The target was an ester cyclase from Enterobacteriaceae.

Target sequence: MLGKIKVLISEADKVVAYVVFEGIHNNEMHGYKPTGKKVRISLMMLLTIEGGKIKEKRAHFDYNDIVRQIS

Starting nanobody, numbered sequentially rather than by an antibody scheme: QVQLQESGGGLVQAGGSLRLSCAASGYTFSIIYMGWYRQAPGKEREFVAAIILGAVTYYADSVKGRFTISRDNAKNTVYLQMNSLKPEDTAVYYCAADTLGGPSLDYWGQGTQVTVSS

Backbone model:
């Protein structure tokens, strides 16, 4: 619910999820006061699955892309 | 290794306000998401509000315009300001967090009761 999965790819014990969050810039970030702008956060999650459970996750995103949307 | 503690729940008349707090401790620098969920008796836990990267907010439709989530990044504390409360807002409110990595996906607080009387 929090983010929309746009792409899901799996191979062996790895899952990659491309997830998009959309929200409003309502708190100070990177020296910018709240702007009220709509912000789209694209997140790449790499999951390692063991025994049907997530053993590890790593998240990657482009911070500068977010800053460009609020600057 | 993140611990979450909610506070600020209680009994309030319809139309009133409450402010919930969620303090995070432990391995907090990797938290990318903090949010609020609620569960009324006999119902599934439902999303209320979230703050992502300490700055970008998102709300359930049922609370938009009445609730405001914010974060004090220096204290690793998230707040939920609840205004214009209705009896249907009565629930146990849970704070949740998600981190960049590690074996656990979500961390949850113990919950705080909010009761709105008509």
């Amino acid at each position: 619910m929090l983010g929309k999965i746009k792409v899901l790819i799996s191979e062996a014990d790895k899952v990659v999820a491309y997830v998009v969050f959309e929200g409003i810039h309502n708190n100070e970030m990177h020296g910018y006061k709240p702007t009220g702008k709509k912000v789209r956060i694209s997140l790449m999650m790499l999951l390692t699955i063991e025994g049907g459970k997530i053993k590890e996750k790593r998240a990657h995103f482009d911070y500068n892309d977010i800053v460009r949307q609020i600057s | 290794q993140v611990q979450l503690q909610e506070s600020g729940g209680g009994l309030v008349q319809a139309g009133g306000s409450l402010r919930l707090s969620c303090a995070a401790s432990g391995y907090t620098f990797s938290i990318i998401y903090m949010g609020w969920y609620r569960q009324a008796p006999g119902k599934e836990r439902e999303f209320v509000a979230a703050i992502i990267l300490g700055a970008v907010t998102y709300y359930a439709d049922s609370v938009k315009g009445r609730f405001t989530i914010s974060r004090d990044n220096a204290k690793n504390t998230v707040y939920l300001q609840m205004n214009s409360l209705k009896p249907e807002d009565t629930a146990v409110y849970y704070c949740a967090a998600d981190t960049l990595g590690g074996p656990s996906l979500d961390y949850w607080g113990q919950g705080t009761q909010v009761t709105v009387s008509s």

All structures and binding outcomes came from computational prediction, not measurement.

## Mutant 1: positions 33 and 104

Changing Tyr33 to Arg and Ser104 to Ala in the starting nanobody strengthened the predicted interaction. In CDR1, Tyr33 had rested against the target's Leu2, whereas Arg33 lay against its Phe21. Position 104, in CDR3, only grazed target Lys57 in either form. The contacts pointed toward the arginine, but neither edit was tested alone. Both were carried forward.

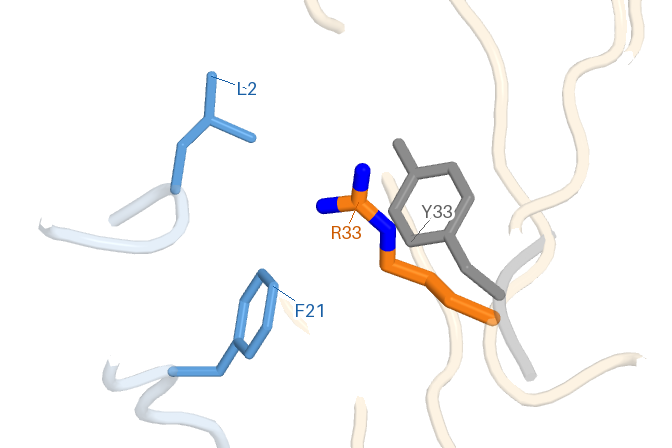
Tyr33 to Arg, with the old side chain in gray, the new one in orange, and target Leu2 and Phe21 in blue. Only one of the repeated predictions is pictured each time, with dashes for its possible hydrogen bonds; the text follows the consensus of the predictions, so the two can differ.

## Mutant 2: positions 99 and 105

Against the best design so far, Thr99 to Asn with Leu105 to Pro was predicted to give a poorer binder. Both CDR3 positions lost backbone hydrogen bonds to target Lys57, and the binder's Leu100 lost its bond to target Ala59. Proline restricts the backbone and lacks an amide hydrogen, so it may have disturbed the loop. Neither edit was kept.

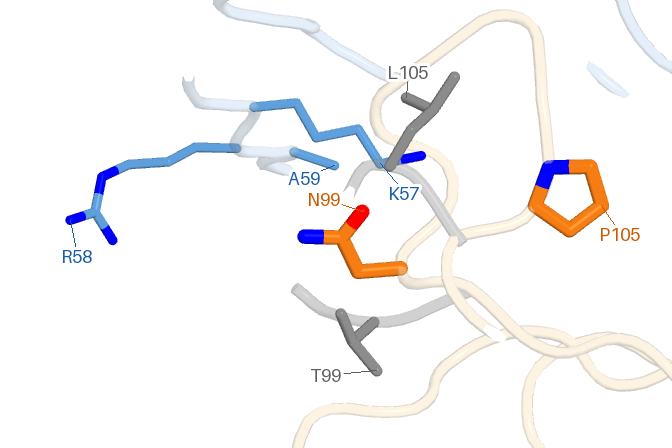
Leu105 to Pro and Thr99 to Asn near target Lys57, Arg58 and Ala59, with the old binder overlaid on the new pose.

## Mutant 3: positions 33 and 105

With Arg33 to Asp and Leu105 to Asp, computed binding was far weaker, and the pair was dropped. Asp33 left the target's Phe21 and only brushed its Met1, while Asp105 kept neither of leucine's contacts with target Ile54 and Lys57. Short, charged side chains were probably ill suited to the nonpolar surfaces here.

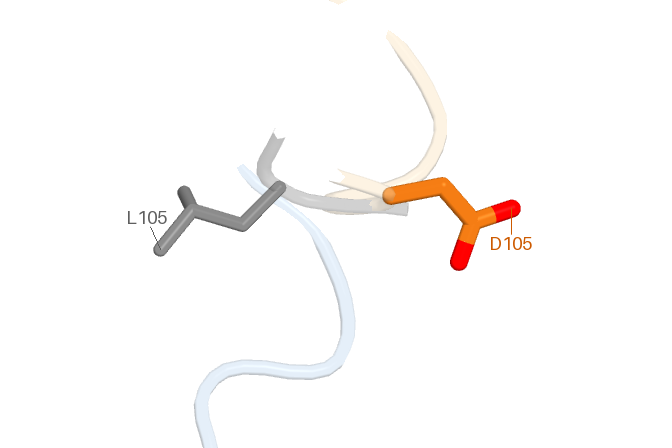
Leu105 to Asp, with the old binder overlaid on the new pose and no target residue near enough to draw.

## Mutant 4: positions 54 and 100

The mutant combining Gly54 to Ala and Leu100 to Met was expected to bind worse and was set aside. Ala54, in CDR2, preserved the backbone hydrogen bond to target Asn27. Met100 still touched target Phe61 and bonded to the backbone of target Ala59, but no longer nestled against that alanine. Other contacts were both gained and lost, leaving the cause unclear.

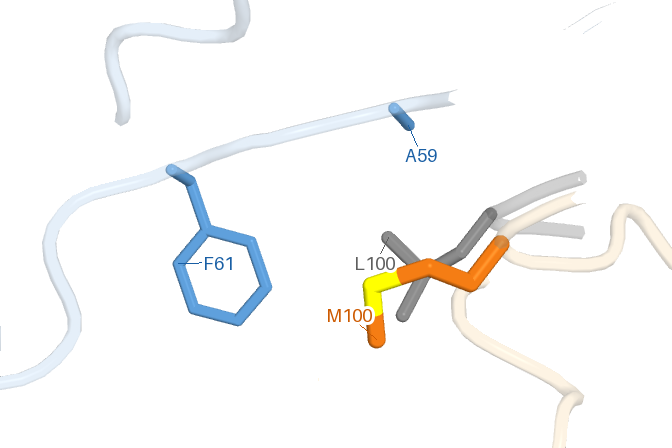
Leu100 to Met beside target Ala59 and Phe61.

## Mutant 5: positions 102 and 103

Changing Gly102 to Pro and Pro103 to Asn left the predicted interaction about the same. Main-chain hydrogen bonds from binder positions 102 and 100 to target Lys57 and Ala59 disappeared. However, the binder's Gly101 took over the bond to Lys57, and Asn103 paired with target Lys55, which plausibly compensated. The edits were not adopted.

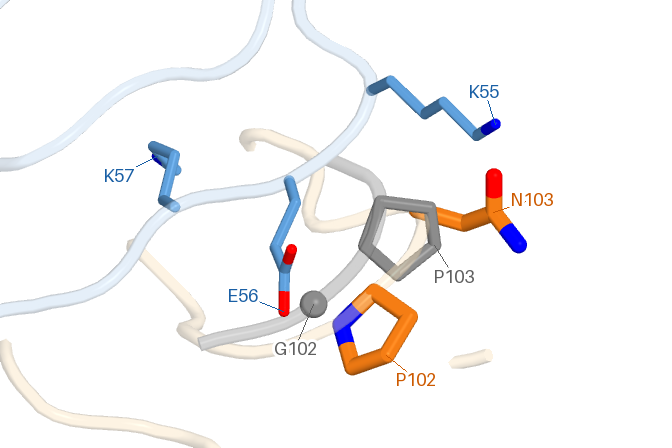
Gly102 to Pro and Pro103 to Asn along target Lys55, Glu56 and Lys57.

## Mutant 6: positions 55, 99 and 102

Together, Ala55 to Gly, Thr99 to Ser and Gly102 to Arg were predicted to make a poorer binder and were discarded. Gly55 kept its backbone bonds but lacked the methyl group to rest against target Asn27 and Met29. Binder positions 99 and 102 lost their hydrogen bonds to target Lys57, as did Leu100 to target Ala59. Either loop could have accounted for the decline.

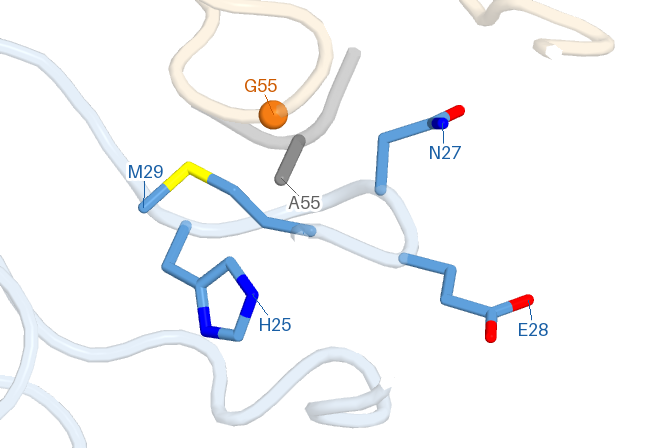
Ala55 to Gly near target His25, Asn27, Glu28 and Met29.

## Mutant 7: positions 99 and 103

With Thr99 to Glu and Pro103 to Trp, modelled binding was far weaker than in the best design so far. Neither new residue found a stable contact, and the binder's Leu100 and Leu105 lost their hydrogen bonds to target Ala59 and Lys57. The added charge, bulk or both may have displaced CDR3. The pair was rejected.

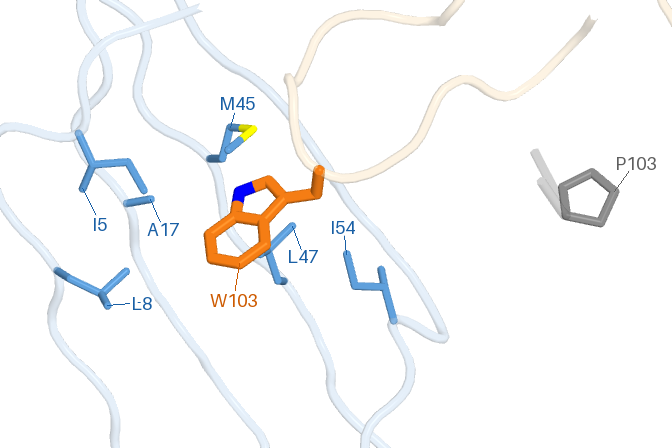
Pro103 to Trp with target residues including Met45, Leu47 and Ile54, the old binder overlaid on the new pose.

## Mutant 8: positions 56 and 102

The mutant carrying Val56 to Asp and Gly102 to Ser was expected to bind far worse and was not kept. It could not be placed reliably on the target, so its contacts were unknown. Val56 had sat against target Gly23, Val39 and Ile41, where burying a carboxylate would probably be costly, although the serine may also have contributed.

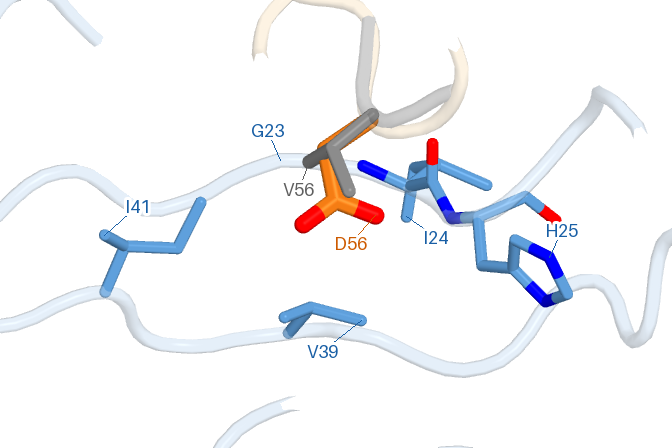
Val56 to Asp, overlaid on the earlier design's pose, near target Gly23, Val39 and Ile41.

## Mutant 9: positions 56 and 58

Changing Val56 to Leu and Tyr58 to Asn strengthened the predicted interaction, and both CDR2 edits were carried forward. Leu56 retained valine's contacts with target Gly23, Val39 and Ile41 and also reached His25 and Met29. Asn58 exchanged tyrosine's contact with target Leu2 for a hydrogen bond to the backbone of target Glu22. Fuller packing and the new bond together appeared to outweigh losses elsewhere, including the bond from binder Arg71 to target Asn27.

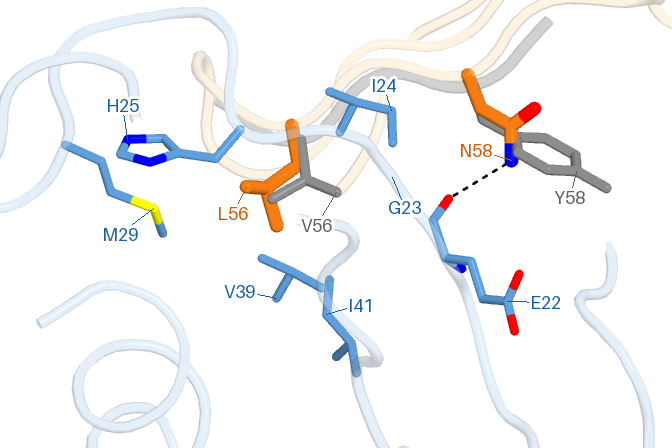
Val56 to Leu and Tyr58 to Asn among target residues including Glu22, His25, Met29, Val39 and Ile41.

## Mutant 10: positions 102 and 105

Relative to the best design so far, Gly102 to Ser with Leu105 to Phe was predicted to give a far poorer binder. Ser102 still hydrogen-bonded to target Lys57, but no longer backbone to backbone. Phe105 lost leucine's hold on target Leu2, Ile54 and Lys57, suggesting that the rigid ring fitted poorly. A new salt bridge from binder Asp106 to target Lys57 did not make up the difference, and the edits were dropped.

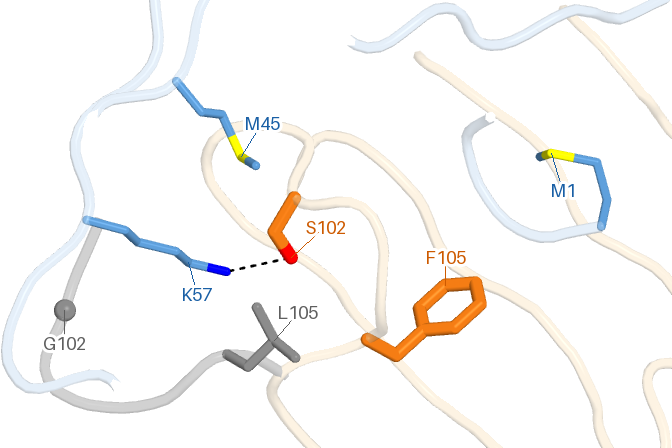
Leu105 to Phe and Gly102 to Ser near target Met1, Met45 and Lys57, with the old binder overlaid on the new pose.

## Mutant 11: positions 52, 53 and 100

With Ile52 to Val, Leu53 to Lys and Leu100 to Pro, computed binding was much weaker, and none was retained. Position 52 moved from target Ile41 to Phe21, and both leucine replacements lost contact with target Phe61. Pro100 touched target Leu43 but gave up the backbone bond to Ala59, consistent with proline's missing amide hydrogen.

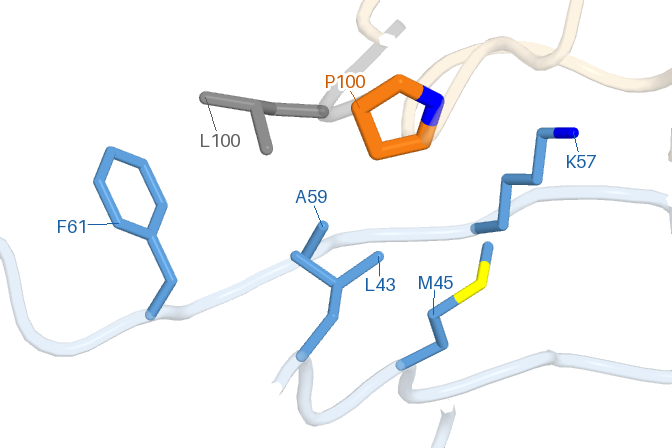
Leu100 to Pro among target Leu43, Met45, Lys57, Ala59 and Phe61.

## Mutant 12: positions 55 and 99

The mutant with Ala55 to Ile and Thr99 to Ile was expected to bind worse and was set aside. Ile55 kept its backbone bonds to target Asn26 and Asn27 but no longer lay snugly against the latter, and Ile99 lost the bond to target Lys57. The binder shifted, bringing its Phe29 and Ser30 to that lysine, perhaps because the larger side chains did not fit the earlier pose.

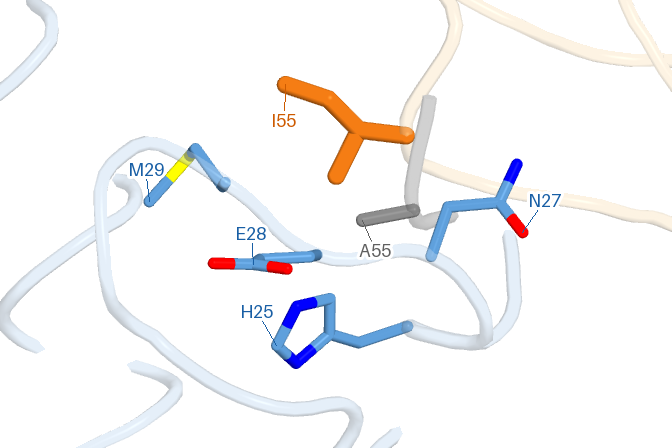
Ala55 to Ile near target His25, Asn27, Glu28 and Met29.

## Mutant 13: positions 32, 57 and 101

Changing Ile32 to Leu, Thr57 to Tyr and Gly101 to Ile strengthened the predicted interaction. Leu32 met target Phe21 and Leu43 in place of Phe61. Tyr57 preserved the backbone pairing with target Ile24 and traded a hydrogen bond to target Asn26 for packing against Asn26 and Asn27, whose flat amides can suit an aromatic ring. Ile101 only skimmed the target, while binder Asp98 gained a salt bridge to target Lys57. No single edit could be credited, and all three were carried forward.

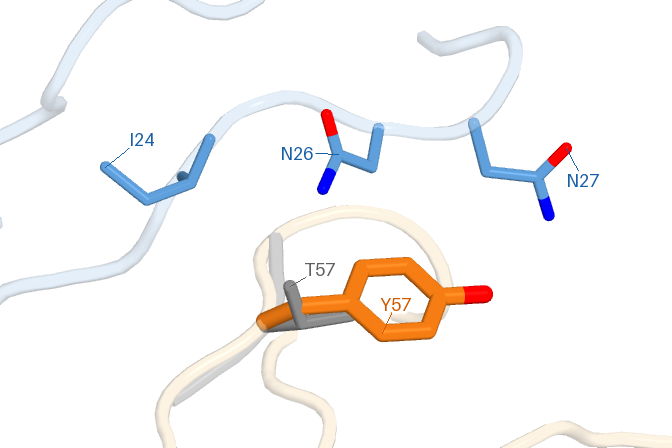
Thr57 to Tyr beside target Ile24, Asn26 and Asn27.

## Mutant 14: positions 53 and 100

Against the best design so far, Leu53 to Ile with Leu100 to Ile was predicted to give a poorer binder. Ile53 still touched target Met29 and Ile100 still bonded to target Ala59, but neither reached target Phe61. Since hydrophobicity hardly changed, branching closer to the backbone was the likelier problem. Both leucines stayed.

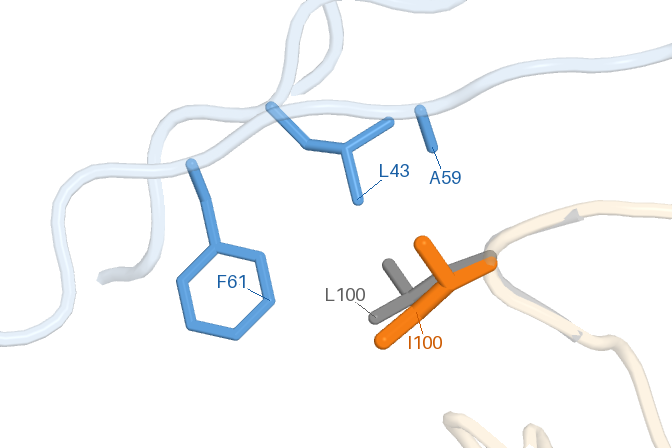
Leu100 to Ile beside target Leu43, Ala59 and Phe61.

## Mutant 15: positions 52, 58 and 105

With Ile52 to Val, Asn58 to Glu and Leu105 to Ala, modelled binding was far weaker, and the edits were discarded. Val52 fell short of target Ile41, and Glu58 lost the hydrogen bond to target Glu22, whose like charge may have repelled it. Ala105 kept the backbone bond to target Lys57 but shed leucine's contacts with target Leu2, Met45 and Ile54.

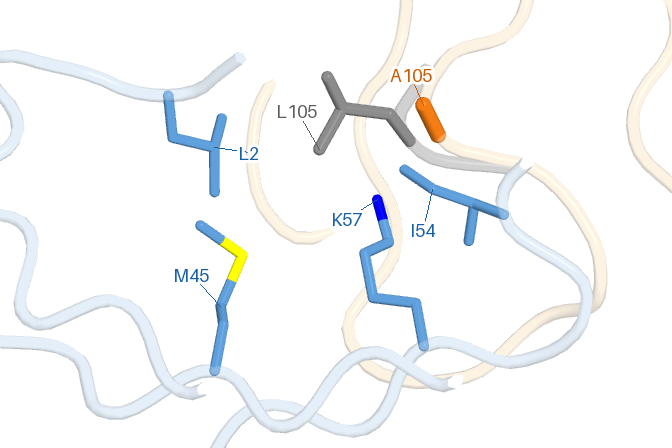
Leu105 to Ala among target Leu2, Met45, Ile54 and Lys57.

## Mutant 16: positions 100 and 105

The mutant pairing Leu100 to His with Leu105 to Ala was expected to bind far worse and was not kept. Both positions retained their backbone hydrogen bonds, yet His100 lost the packing against target Ala59 and Phe61, and Ala105 that against target Leu2, Met45 and Ile54. Backbone bonds apparently could not substitute for nonpolar contact.

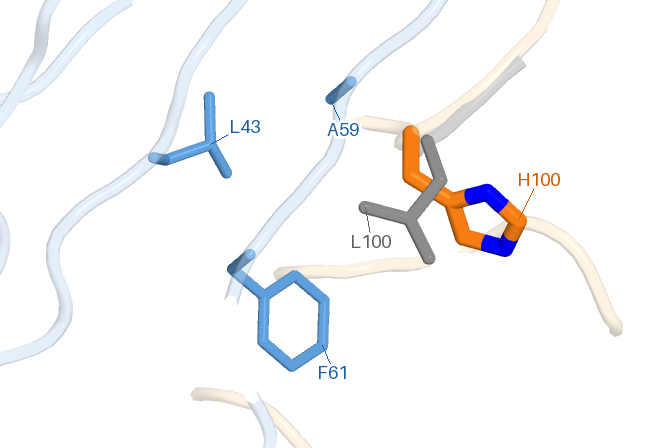
Leu100 to His beside target Leu43, Ala59 and Phe61.

## The resulting design and the target's preferences

Mutant 13 was the best design overall, with a confidently modelled interface and far better predicted binding than the start. It carried Ile32 to Leu, Tyr33 to Arg, Val56 to Leu, Thr57 to Tyr, Tyr58 to Asn, Gly101 to Ile and Ser104 to Ala.

Final sequence: QVQLQESGGGLVQAGGSLRLSCAASGYTFSILRMGWYRQAPGKEREFVAAIILGALYNYADSVKGRFTISRDNAKNTVYLQMNSLKPEDTAVYYCAADTLIGPALDYWGQGTQVTVSS

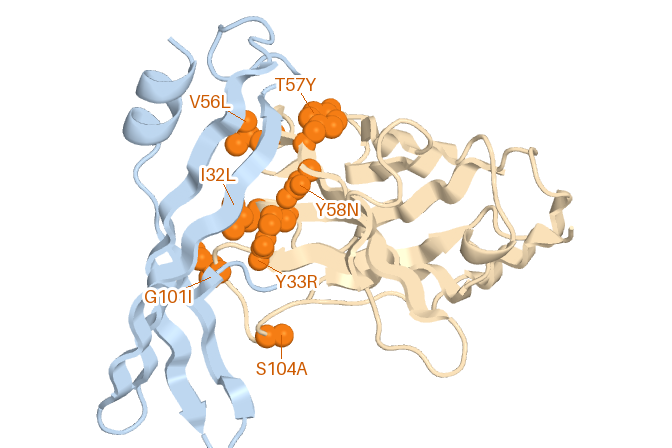
The final complex, with the target in pale blue, the binder in pale orange and side chains that differ from the start as orange spheres.

The predictions favored two loops anchored by backbone hydrogen bonds and supported by well-fitted nonpolar side chains. In the binder's CDR2, positions 54 to 58 bonded along the target stretch from Glu22 to Asn27. The favored combination was a small Ala55, a larger aliphatic Leu56, an aromatic Tyr57 and a neutral, polar Asn58. Binder Leu32, Arg33 and Ile52 covered target Phe21, while Leu53 reached target Met29 and Phe61. In CDR3, the predictions favored Asp98, Thr99 and Gly102 engaging target Lys57, Leu100 against target Ala59 and Phe61, and Leu105 against target Leu2, Met45 and Ile54.

Because edits always came in groups, preferences at single positions remained inferences. With that caveat, the predictions argued against acidic residues at binder positions 33, 56 and 58, against shortening Ile52, and against replacing Leu53 or Ala55. Most consistently, every mutant that replaced Thr99, Leu100 or Leu105 was predicted to bind worse, even when the substitute was chemically similar.